# Reshaping a minibinder for archaeal ribosomal protein eL30

The target is the large ribosomal subunit protein eL30 from Archaea.

Target sequence: MNREDIRKELKKILNTGKVYYGVKQARKAIDRGEAKLIIVADNCPEKEEVQNWNIPKIMFDGDGIELGALCGKPFNVSVLTIVDEGEGRLLRMVK

Starting binder: SEEEELLEEYLQEQEYEAMMQLIQRIAENMGPNFYEQYNELFDMDEYEYKEFKAALKKHAKNPKEKKAVDKFFKAFEEDQKEQEQQQ

Backbone model:
């Protein structure tokens, strides 16, 4: 899955859906059964833990600065949790 | 047009990446603990955040760095406020 495909669908998700930022927020969303999909930066400190989570995952080909910028944010994003895709269709691209 | 909107988004992303790299360099110069804190910004509690913010502001050396640090923390605080107001 290339970055441009992720950008297109992620933009729809950010505009019409619901996401959480951060590893702690991802854990909480998974525990609550809200998490549909996670996107993980390649330099995520908790990468080994996150890879073992039973949730569909995109291992993003870029660091947290790049993932943050892709989300339209001027700050580092190590894990992005998708709770509601809205009009986006990123989950089907993983499977 | 759609092409102009995509260009504006790419330019904003480049601007954000440049700002974040500057903030990261300031944190790296403060030591490995601050660099790790920078990478875990979303996961900080209120005390950790206030300490990190105060330390980073103090370490900004010139007007360019001070502006970047101020913009960075303002943007983060606005984003956290939006997240807390979820429906």
């Amino acid at each position: 899955m290339n970055r441009e495909d992720i950008r297109k669908e992620l933009k729809k998700i950010l505009n019409t859906g619901k996401v959480y930022y951060g590893v702690k927020q991802a854990r909480k969303a998974i525990d609550r059964g809200e998490a549909k999909l996670i996107i993980v930066a390649d330099n995520c400190p908790e990468k080994e833990e996150v890879q073992n989570w039973n949730i569909p995952k995109i291992m993003f080909d870029g660091d947290g600065i790049e993932l943050g910028a892709l989300c339209g944010k001027p700050f580092n994003v190590s894990v992005l949790t998708i709770v509601d895709e809205g009009e986006g269709r990123l989950l089907r691209m993983v499977k | 047009s759609e092409e102009e909107e995509l260009l504006e988004e790419y330019l904003q992303e480049q601007e954000y990446e440049a700002m974040m790299q500057l903030i990261q360099r300031i944190a790296e110069n403060m030591g490995p603990n601050f660099y790790e804190q920078y990478n875990e910004l979303f996961d900080m509690d209120e005390y950790e955040y206030k300490e990190f913010k105060a330390a980073l502001k103090k370490h900004a050396k010139n007007p360019k760095e001070k502006k970047a640090v101020d913009k960075f923390f303002k943007a983060f605080e606005e984003d956290q406020k939006e997240q807390e107001q979820q429906q």

All structures and outcomes here come from computation, and none has been checked by experiment.

## Around the target's Val23 and Phe75

Trial 1 changes the binder's aspartate 43 to glutamate, alanine 75 to glycine and phenylalanine 76 to glutamine. Asp43, in helix 2, hydrogen-bonds to the target backbone at Val23 and Lys24, while the other two, in helix 4, lie against the target's Phe75. Our calculations indicate that the combination strongly disfavors complex formation. No reliable pose emerges. A longer acid may overshoot the backbone, and Phe75 loses nonpolar partners, but we cannot separate these effects.

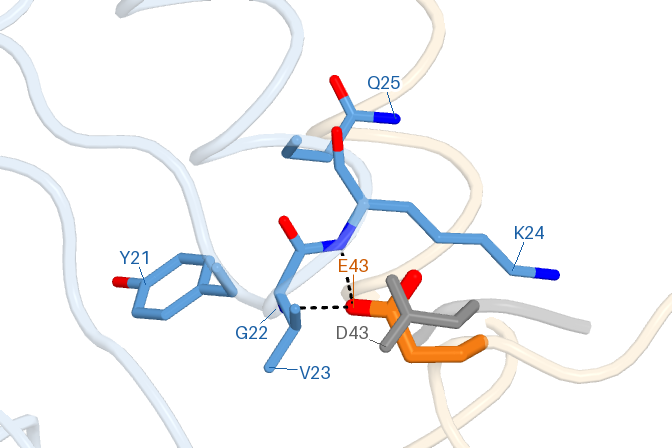
Aspartate 43 to glutamate beside target Gly22, Val23 and Lys24, with the old side chain gray, the new one orange and the target's residues blue. Only one of the repeated predictions is pictured each time, with dashes for its possible hydrogen bonds; the text follows the consensus of the predictions, so the two can differ.

Trial 2 changes methionine 20 to valine, aspartate 43 to valine and phenylalanine 76 to leucine. The last two touch the target as just described, and Met20, in helix 1, spans its Ile65, Ala69, Pro74 and Phe75. The predicted verdict on binding is much worse than the start, again without a dependable pose. Valine cannot make the aspartate's side-chain hydrogen bonds, and the other replacements probably fill less space.

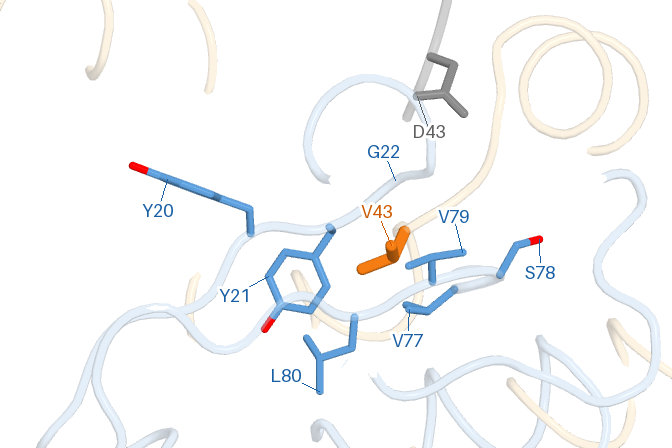
Aspartate 43 to valine, laid onto the earlier pose, near target Tyr21, Gly22 and Val77.

## Helix 1 and its neighbors

Trial 3 changes glutamine 21 to arginine, at a helix 1 position that only grazes the target's Ile65. The variant is predicted to gain affinity, and it becomes the best design so far. Arg21 lies along Ile65 and forms a salt bridge with the target's Asp63. Arginine seems well suited here, with a greasy stem for the isoleucine and a charged tip for the acid.

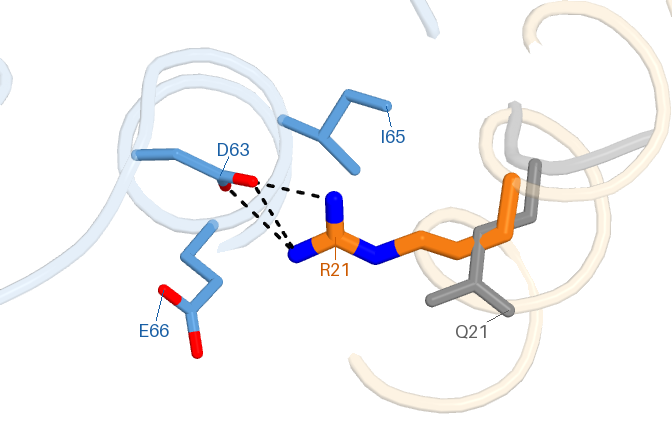
Glutamine 21 to arginine, with target Asp63, Ile65 and Glu66.

Trial 4 changes glutamate 13 to phenylalanine, alanine 75 to tyrosine and glutamine 83 to leucine. Glu13 pairs with the target's Arg7 and rests on Ala69 and Leu70; in helix 4, Ala75 now meets the target's Pro74 and Gln83 its Tyr21. In the model, this variant performs worse than the best design so far. Phe13 keeps only the Ala69 contact, Tyr75 stays on Pro74, and Leu83 just brushes the target's Lys73. The lost salt bridge is one plausible cost.

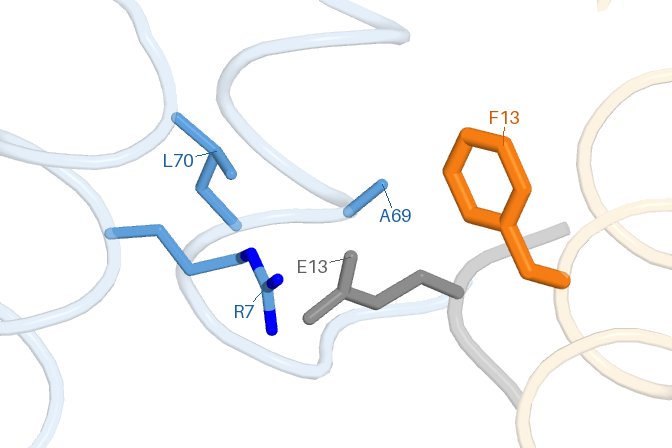
Glutamate 13 to phenylalanine, with target Arg7, Ala69 and Leu70.

Trial 5 changes tyrosine 16 to serine, glutamate 17 to leucine and lysine 50 to alanine. Tyr16 covers the target's loop from Gly72 to Pro74, Glu17 touches its Ile65 close to the like-charged Glu66, and Lys50, in helix 3, has no lasting contact. The calculations show these changes disfavoring the complex. Ser16 and Leu17 hardly reach the target, and the binder's Glu13 loses its salt bridge and packing, so helix 1 probably sits more loosely.

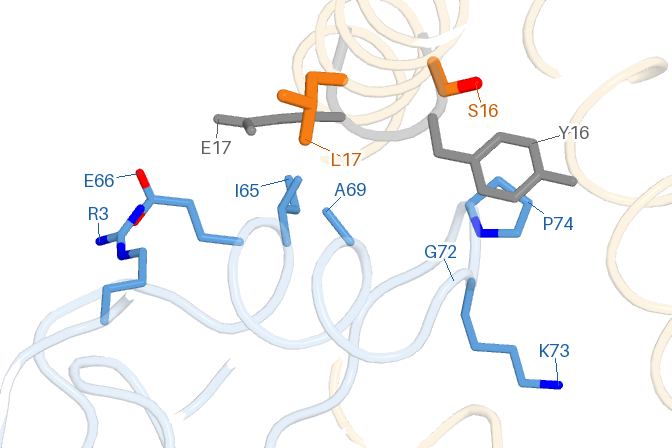
Tyrosine 16 to serine and glutamate 17 to leucine, with target Ile65, Glu66, Ala69 and Gly72 to Pro74.

Trial 6 changes methionine 20 to alanine alone, trimming the side chain that reaches across the target's Ile65, Ala69, Pro74 and Phe75. Predicted binding worsens sharply. The model cannot settle on a pose, which suggests that this design relies on methionine to fill the space between the target's helix and loop.

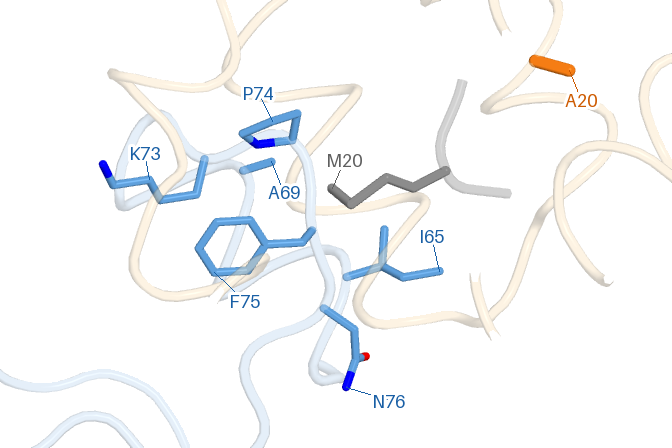
Methionine 20 to alanine, laid onto the earlier pose, with target Ile65, Ala69, Pro74 and Phe75.

Trial 7 changes glutamate 13 to proline, methionine 19 to leucine and glutamine 83 to arginine. The old residues contact the target's Arg7, Ala69 and Leu70, its Pro74, and its Tyr21, respectively. The variant is expected to lose much of its affinity, and no trustworthy pose is found. Proline is a natural suspect, since it removes the charge and tends to break a helix, though it is not tested alone.

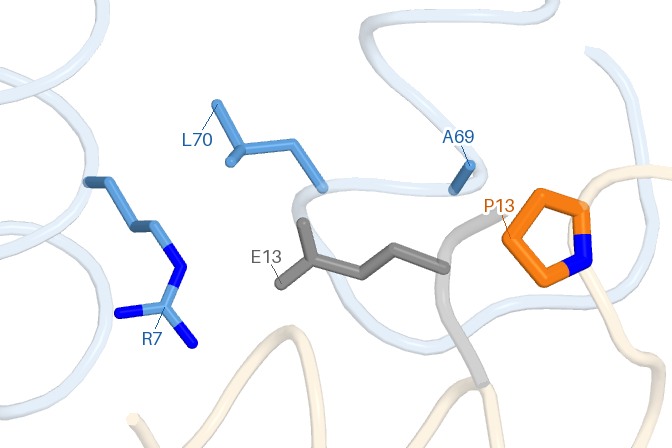
Glutamate 13 to proline, laid onto the earlier pose, with target Arg7, Ala69 and Leu70.

Trial 8 changes tyrosine 16 to methionine, replacing the ring over the target's Gly72, Lys73 and Pro74. Against the target, it is predicted to do worse than the best design so far. Met16 still touches Lys73 and Pro74 but misses Gly72. In this pose, a flexible chain may cover the loop less well than a flat ring.

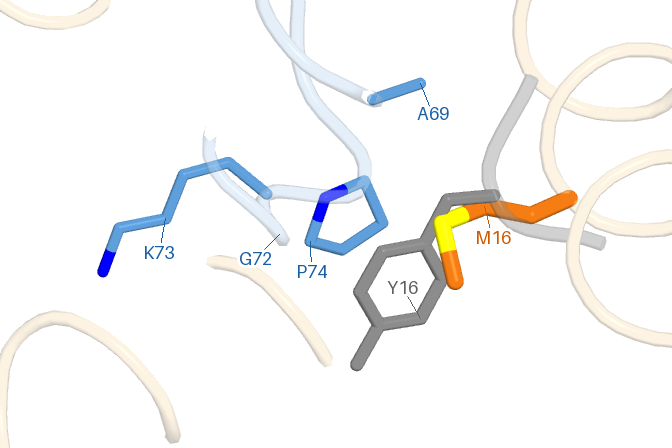
Tyrosine 16 to methionine, with target Gly72, Lys73 and Pro74.

Trial 9 changes arginine 21 to alanine, at the position that engages the target's Asp63 and Ile65. Our calculations indicate that this disfavors complex formation. Ala21 has no salt bridge and scarcely meets Ile65. Like glutamine, it lacks a positive charge, which supports the idea that arginine helps by reaching the acid.

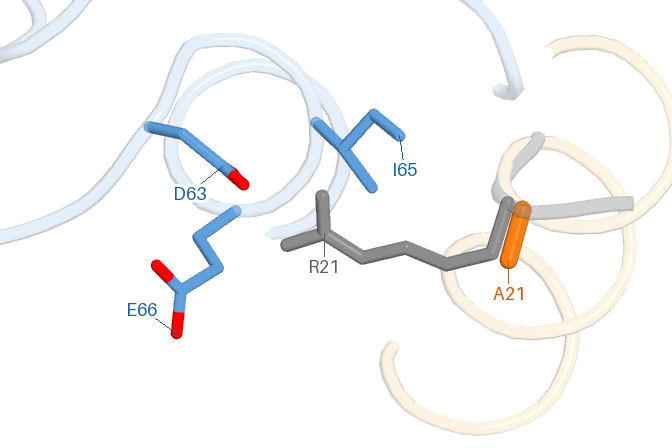
Arginine 21 to alanine, with target Asp63, Ile65 and Glu66.

## Helices 4 and 2 against the target's loops

Trial 10 changes alanine 75 to serine, where helix 4 rests on the target's Pro74. Computed binding holds about steady, and the change is not kept. Ser75 makes the same contact, so there appears to be room for a hydroxyl in this arrangement.

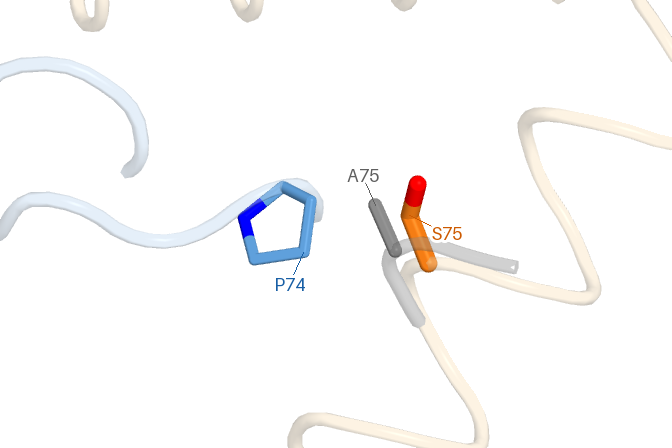
Alanine 75 to serine, with target Pro74.

Trial 11 changes leucine 22 to isoleucine, asparagine 39 to methionine and glutamate 40 to histidine. Leu22 has no regular target contact; in helix 2, Asn39 skims the target's Asn76 and Glu40 sits near its like-charged Glu46. The variant gains predicted affinity, and all three changes are carried forward. Met39 packs against the target's Pro45 and Asn76, while His40 meets Pro45 and hydrogen-bonds to Glu46. Ile22 remains out of contact. Covering the proline and trading repulsion for a hydrogen bond probably both help, though neither is isolated.

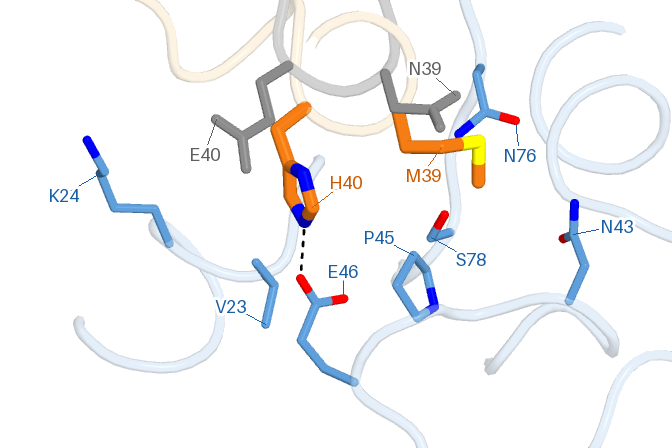
Asparagine 39 to methionine and glutamate 40 to histidine, with target Pro45, Glu46 and Asn76.

## The target's Arg7, Pro45 and Pro74

Trial 12 changes glutamate 13 to aspartate. Here Glu13 forms salt bridges with the target's Arg7 and Lys11 and lies on Ala69 and Leu70. The modelled variant performs worse than the best design so far. Asp13 keeps Arg7 and Ala69 but loses Lys11 and Leu70, and the binder's Tyr10 lets go of the target's Glu4 and Arg7. Reach seems to matter as well as charge.

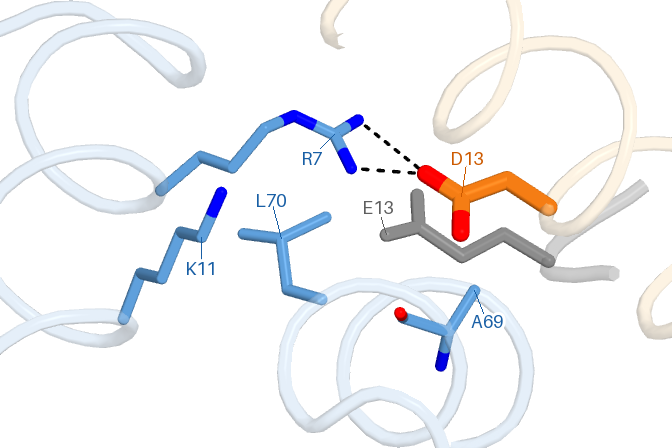
Glutamate 13 to aspartate, with target Arg7, Lys11, Ala69 and Leu70.

Trial 13 changes methionine 39 to leucine, at the contact with the target's Pro45 and Asn76. The calculations find this roughly neutral for complex formation, and methionine stays. Leu39 still covers Pro45, with backbone hydrogen bonds to the target's Asn76 and Ser78. Either nonpolar side chain apparently serves.

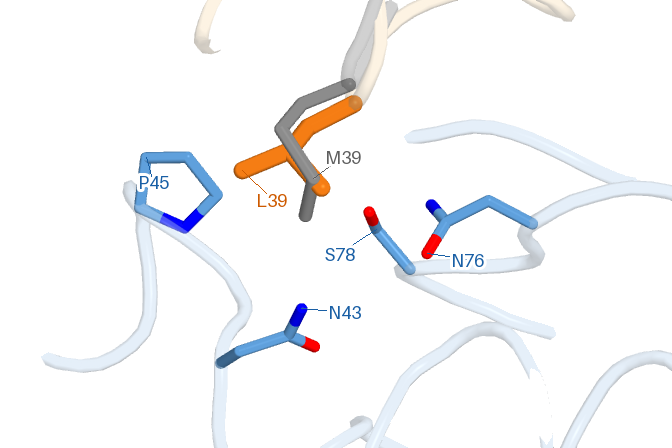
Methionine 39 to leucine, with target Pro45, Asn76 and Ser78.

Trial 14 changes methionine 20 to tyrosine, amid the target's Ile65, Ala69, Pro74 and Phe75. The predicted verdict is much poorer binding. Tyr20 retains only Pro74, and the binder's Met19 and Ala75 lose their hold on that proline. A rigid ring presumably fits badly in a space that methionine can bend into.

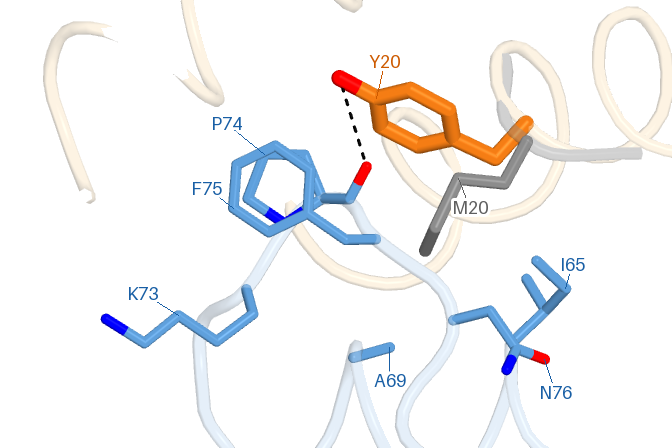
Methionine 20 to tyrosine, with target Ile65, Ala69, Pro74 and Phe75.

Trial 15 changes tyrosine 16 to glycine, removing the side chain that lies on the target's Gly72, Lys73 and Pro74. The variant is predicted to gain affinity and becomes the best design so far. Gly16 only grazes the target's Ile65 and Pro74, and the pose shifts. The binder's Glu5 and Leu6 now meet the target's Lys11 and Arg7, while its Tyr10 and Glu13 give up Arg7. The contacts do not readily explain the gain. Having no side chain may let helix 1 settle in a way that serine and methionine do not allow.

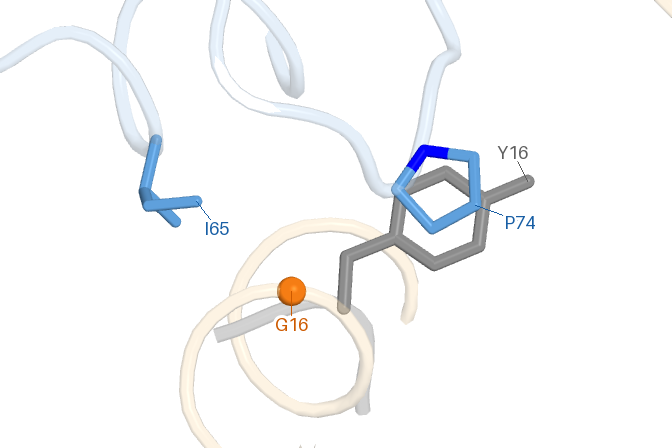
Tyrosine 16 to glycine, with the old binder laid onto the new pose, near target Ile65 and Pro74.

## The target's Phe75 and Ile65

Trial 16 changes glycine 16 to alanine, methionine 39 to leucine and phenylalanine 76 to histidine. Gly16 lies lightly on the target's Ile65 and Pro74, Met39 on its Pro45 and Asn76, and Phe76 on its Phe75. The prediction puts this variant behind the best design so far. Ala16 packs against Pro74, Leu39 keeps Pro45 and His76 keeps Phe75, but the contacts at the start of helix 1 disappear. Leucine was neutral earlier, so the added methyl at 16 or the more polar ring at 76 seems the likelier cause.

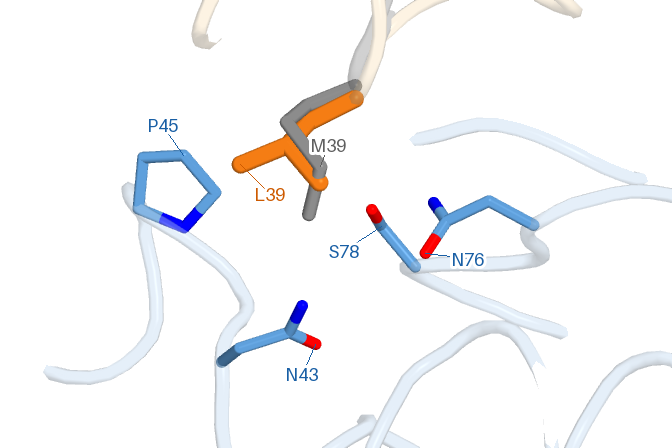
Methionine 39 to leucine, with target Asn43, Pro45, Asn76 and Ser78.

Trial 17 changes alanine 75 to serine again, this time with Ala75 facing the target's Phe75. Our calculations indicate that it strongly disfavors the complex. Ser75 still touches the ring, while helix 1 trades its N-terminal contacts for others farther along. A hydroxyl may be less welcome against Phe75 than it was beside Pro74, although the contacts hardly account for so large a drop.

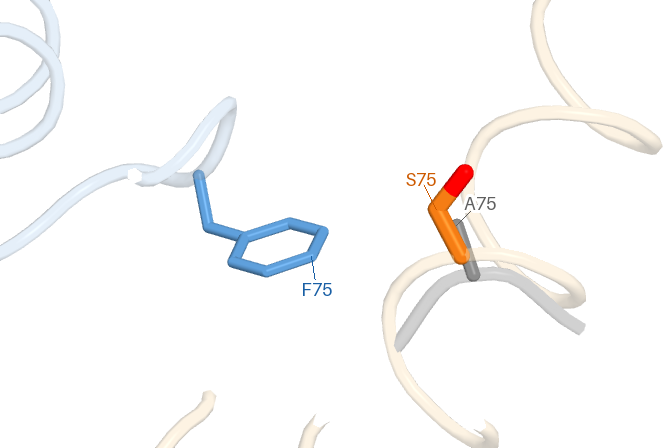
Alanine 75 to serine, with target Phe75.

Trial 18 changes tyrosine 10 to glutamate, methionine 20 to alanine and glutamine 24 to leucine, all in helix 1. At this point Met20 touches only the target's Ile65, and the other two have no stable contact. Predicted binding improves, and all three changes are kept. Ala20 and Leu24 both pack against Ile65, while Glu10 stays clear of the target. The N-terminal contacts go here too, but the binder's Glu13 recovers its salt bridge with the target's Arg7. Alanine is probably tolerated now, unlike in trial 6, because methionine had less to do in the shifted pose and Leu24 adds nonpolar surface nearby.

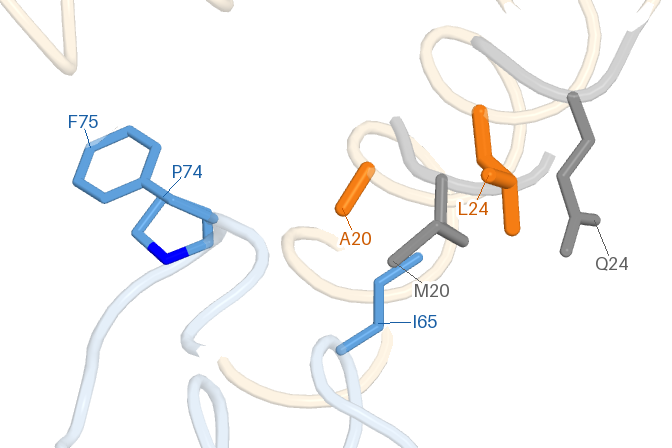
Methionine 20 to alanine and glutamine 24 to leucine, with the old binder laid onto the new pose, near target Ile65, Pro74 and Phe75.

Trial 19 changes glutamate 17 to tyrosine, lysine 74 to glutamate and glutamine 80 to leucine. Glu17 rests on the target's Ile65 and Ala69, whereas the other two, in helix 4, make no consistent contact. The variant is expected to lose a great deal of affinity. Tyr17 keeps Ile65 but loses Ala69, and the helix 4 positions still do not engage. The ring may be too bulky, but these contacts leave the size of the loss unexplained.

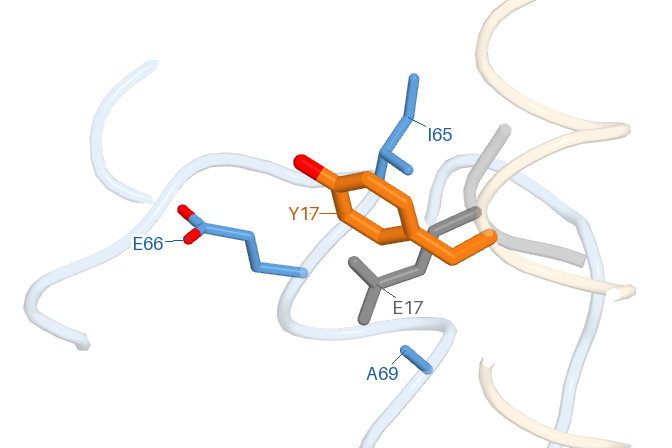
Glutamate 17 to tyrosine, with target Ile65, Glu66 and Ala69.

## The complex as a whole

The best design overall comes from trial 18, with a confidently modelled interface and far better predicted binding than the start. It carries Glu10, Gly16, Ala20, Arg21, Ile22, Leu24, Met39 and His40.

Final binder: SEEEELLEEELQEQEGEAMARIILRIAENMGPNFYEQYMHLFDMDEYEYKEFKAALKKHAKNPKEKKAVDKFFKAFEEDQKEQEQQQ

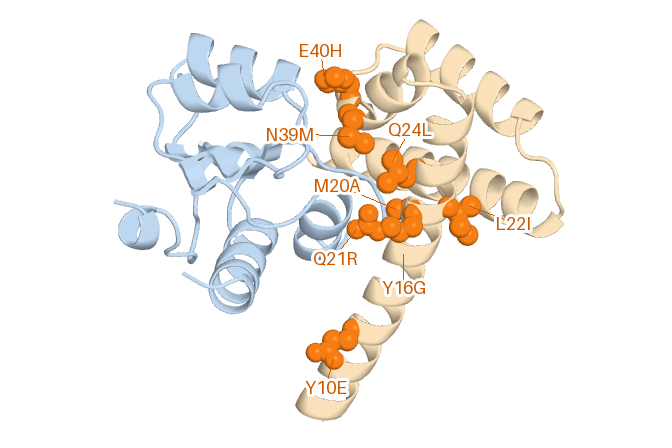
The whole final complex, with the target pale blue, the binder pale orange and the side chains that differ from the start as orange spheres.

## What eL30 wants from a binder

The predictions favor a nonpolar enclosure for the target's Phe75, built from the binder's Leu41, Phe42, Phe72, Ala75 and Phe76, with Asp79 pairing with the target's Lys73 at the rim. Along helix 1, they favor glycine at 16, methionine at 19 on the target's Pro74, and Ala20 together with Leu24 on its Ile65. Long charged side chains flank this patch: glutamate at 13 for the target's Arg7 and arginine at 21 for its Asp63.

In helix 2, the models favor methionine or leucine at 39 over the target's Pro45, and histidine at 40 in place of an acid facing its Glu46. Aspartate at 43 holds the target backbone at Val23 and Lys24 and is worth retaining, although it was only ever replaced alongside other changes.

The predictions argue against a shorter acid at 13, alanine at 21, tyrosine at 20, and serine at 75 where it faces the target's Phe75. Less certainly, since these came in combinations, they discourage proline at 13, aromatic rings at 13 or 17, and replacing the binder's Phe76. Positions 20 and 75 each respond differently as the design changes around them, so their preferences need rechecking whenever the pose moves.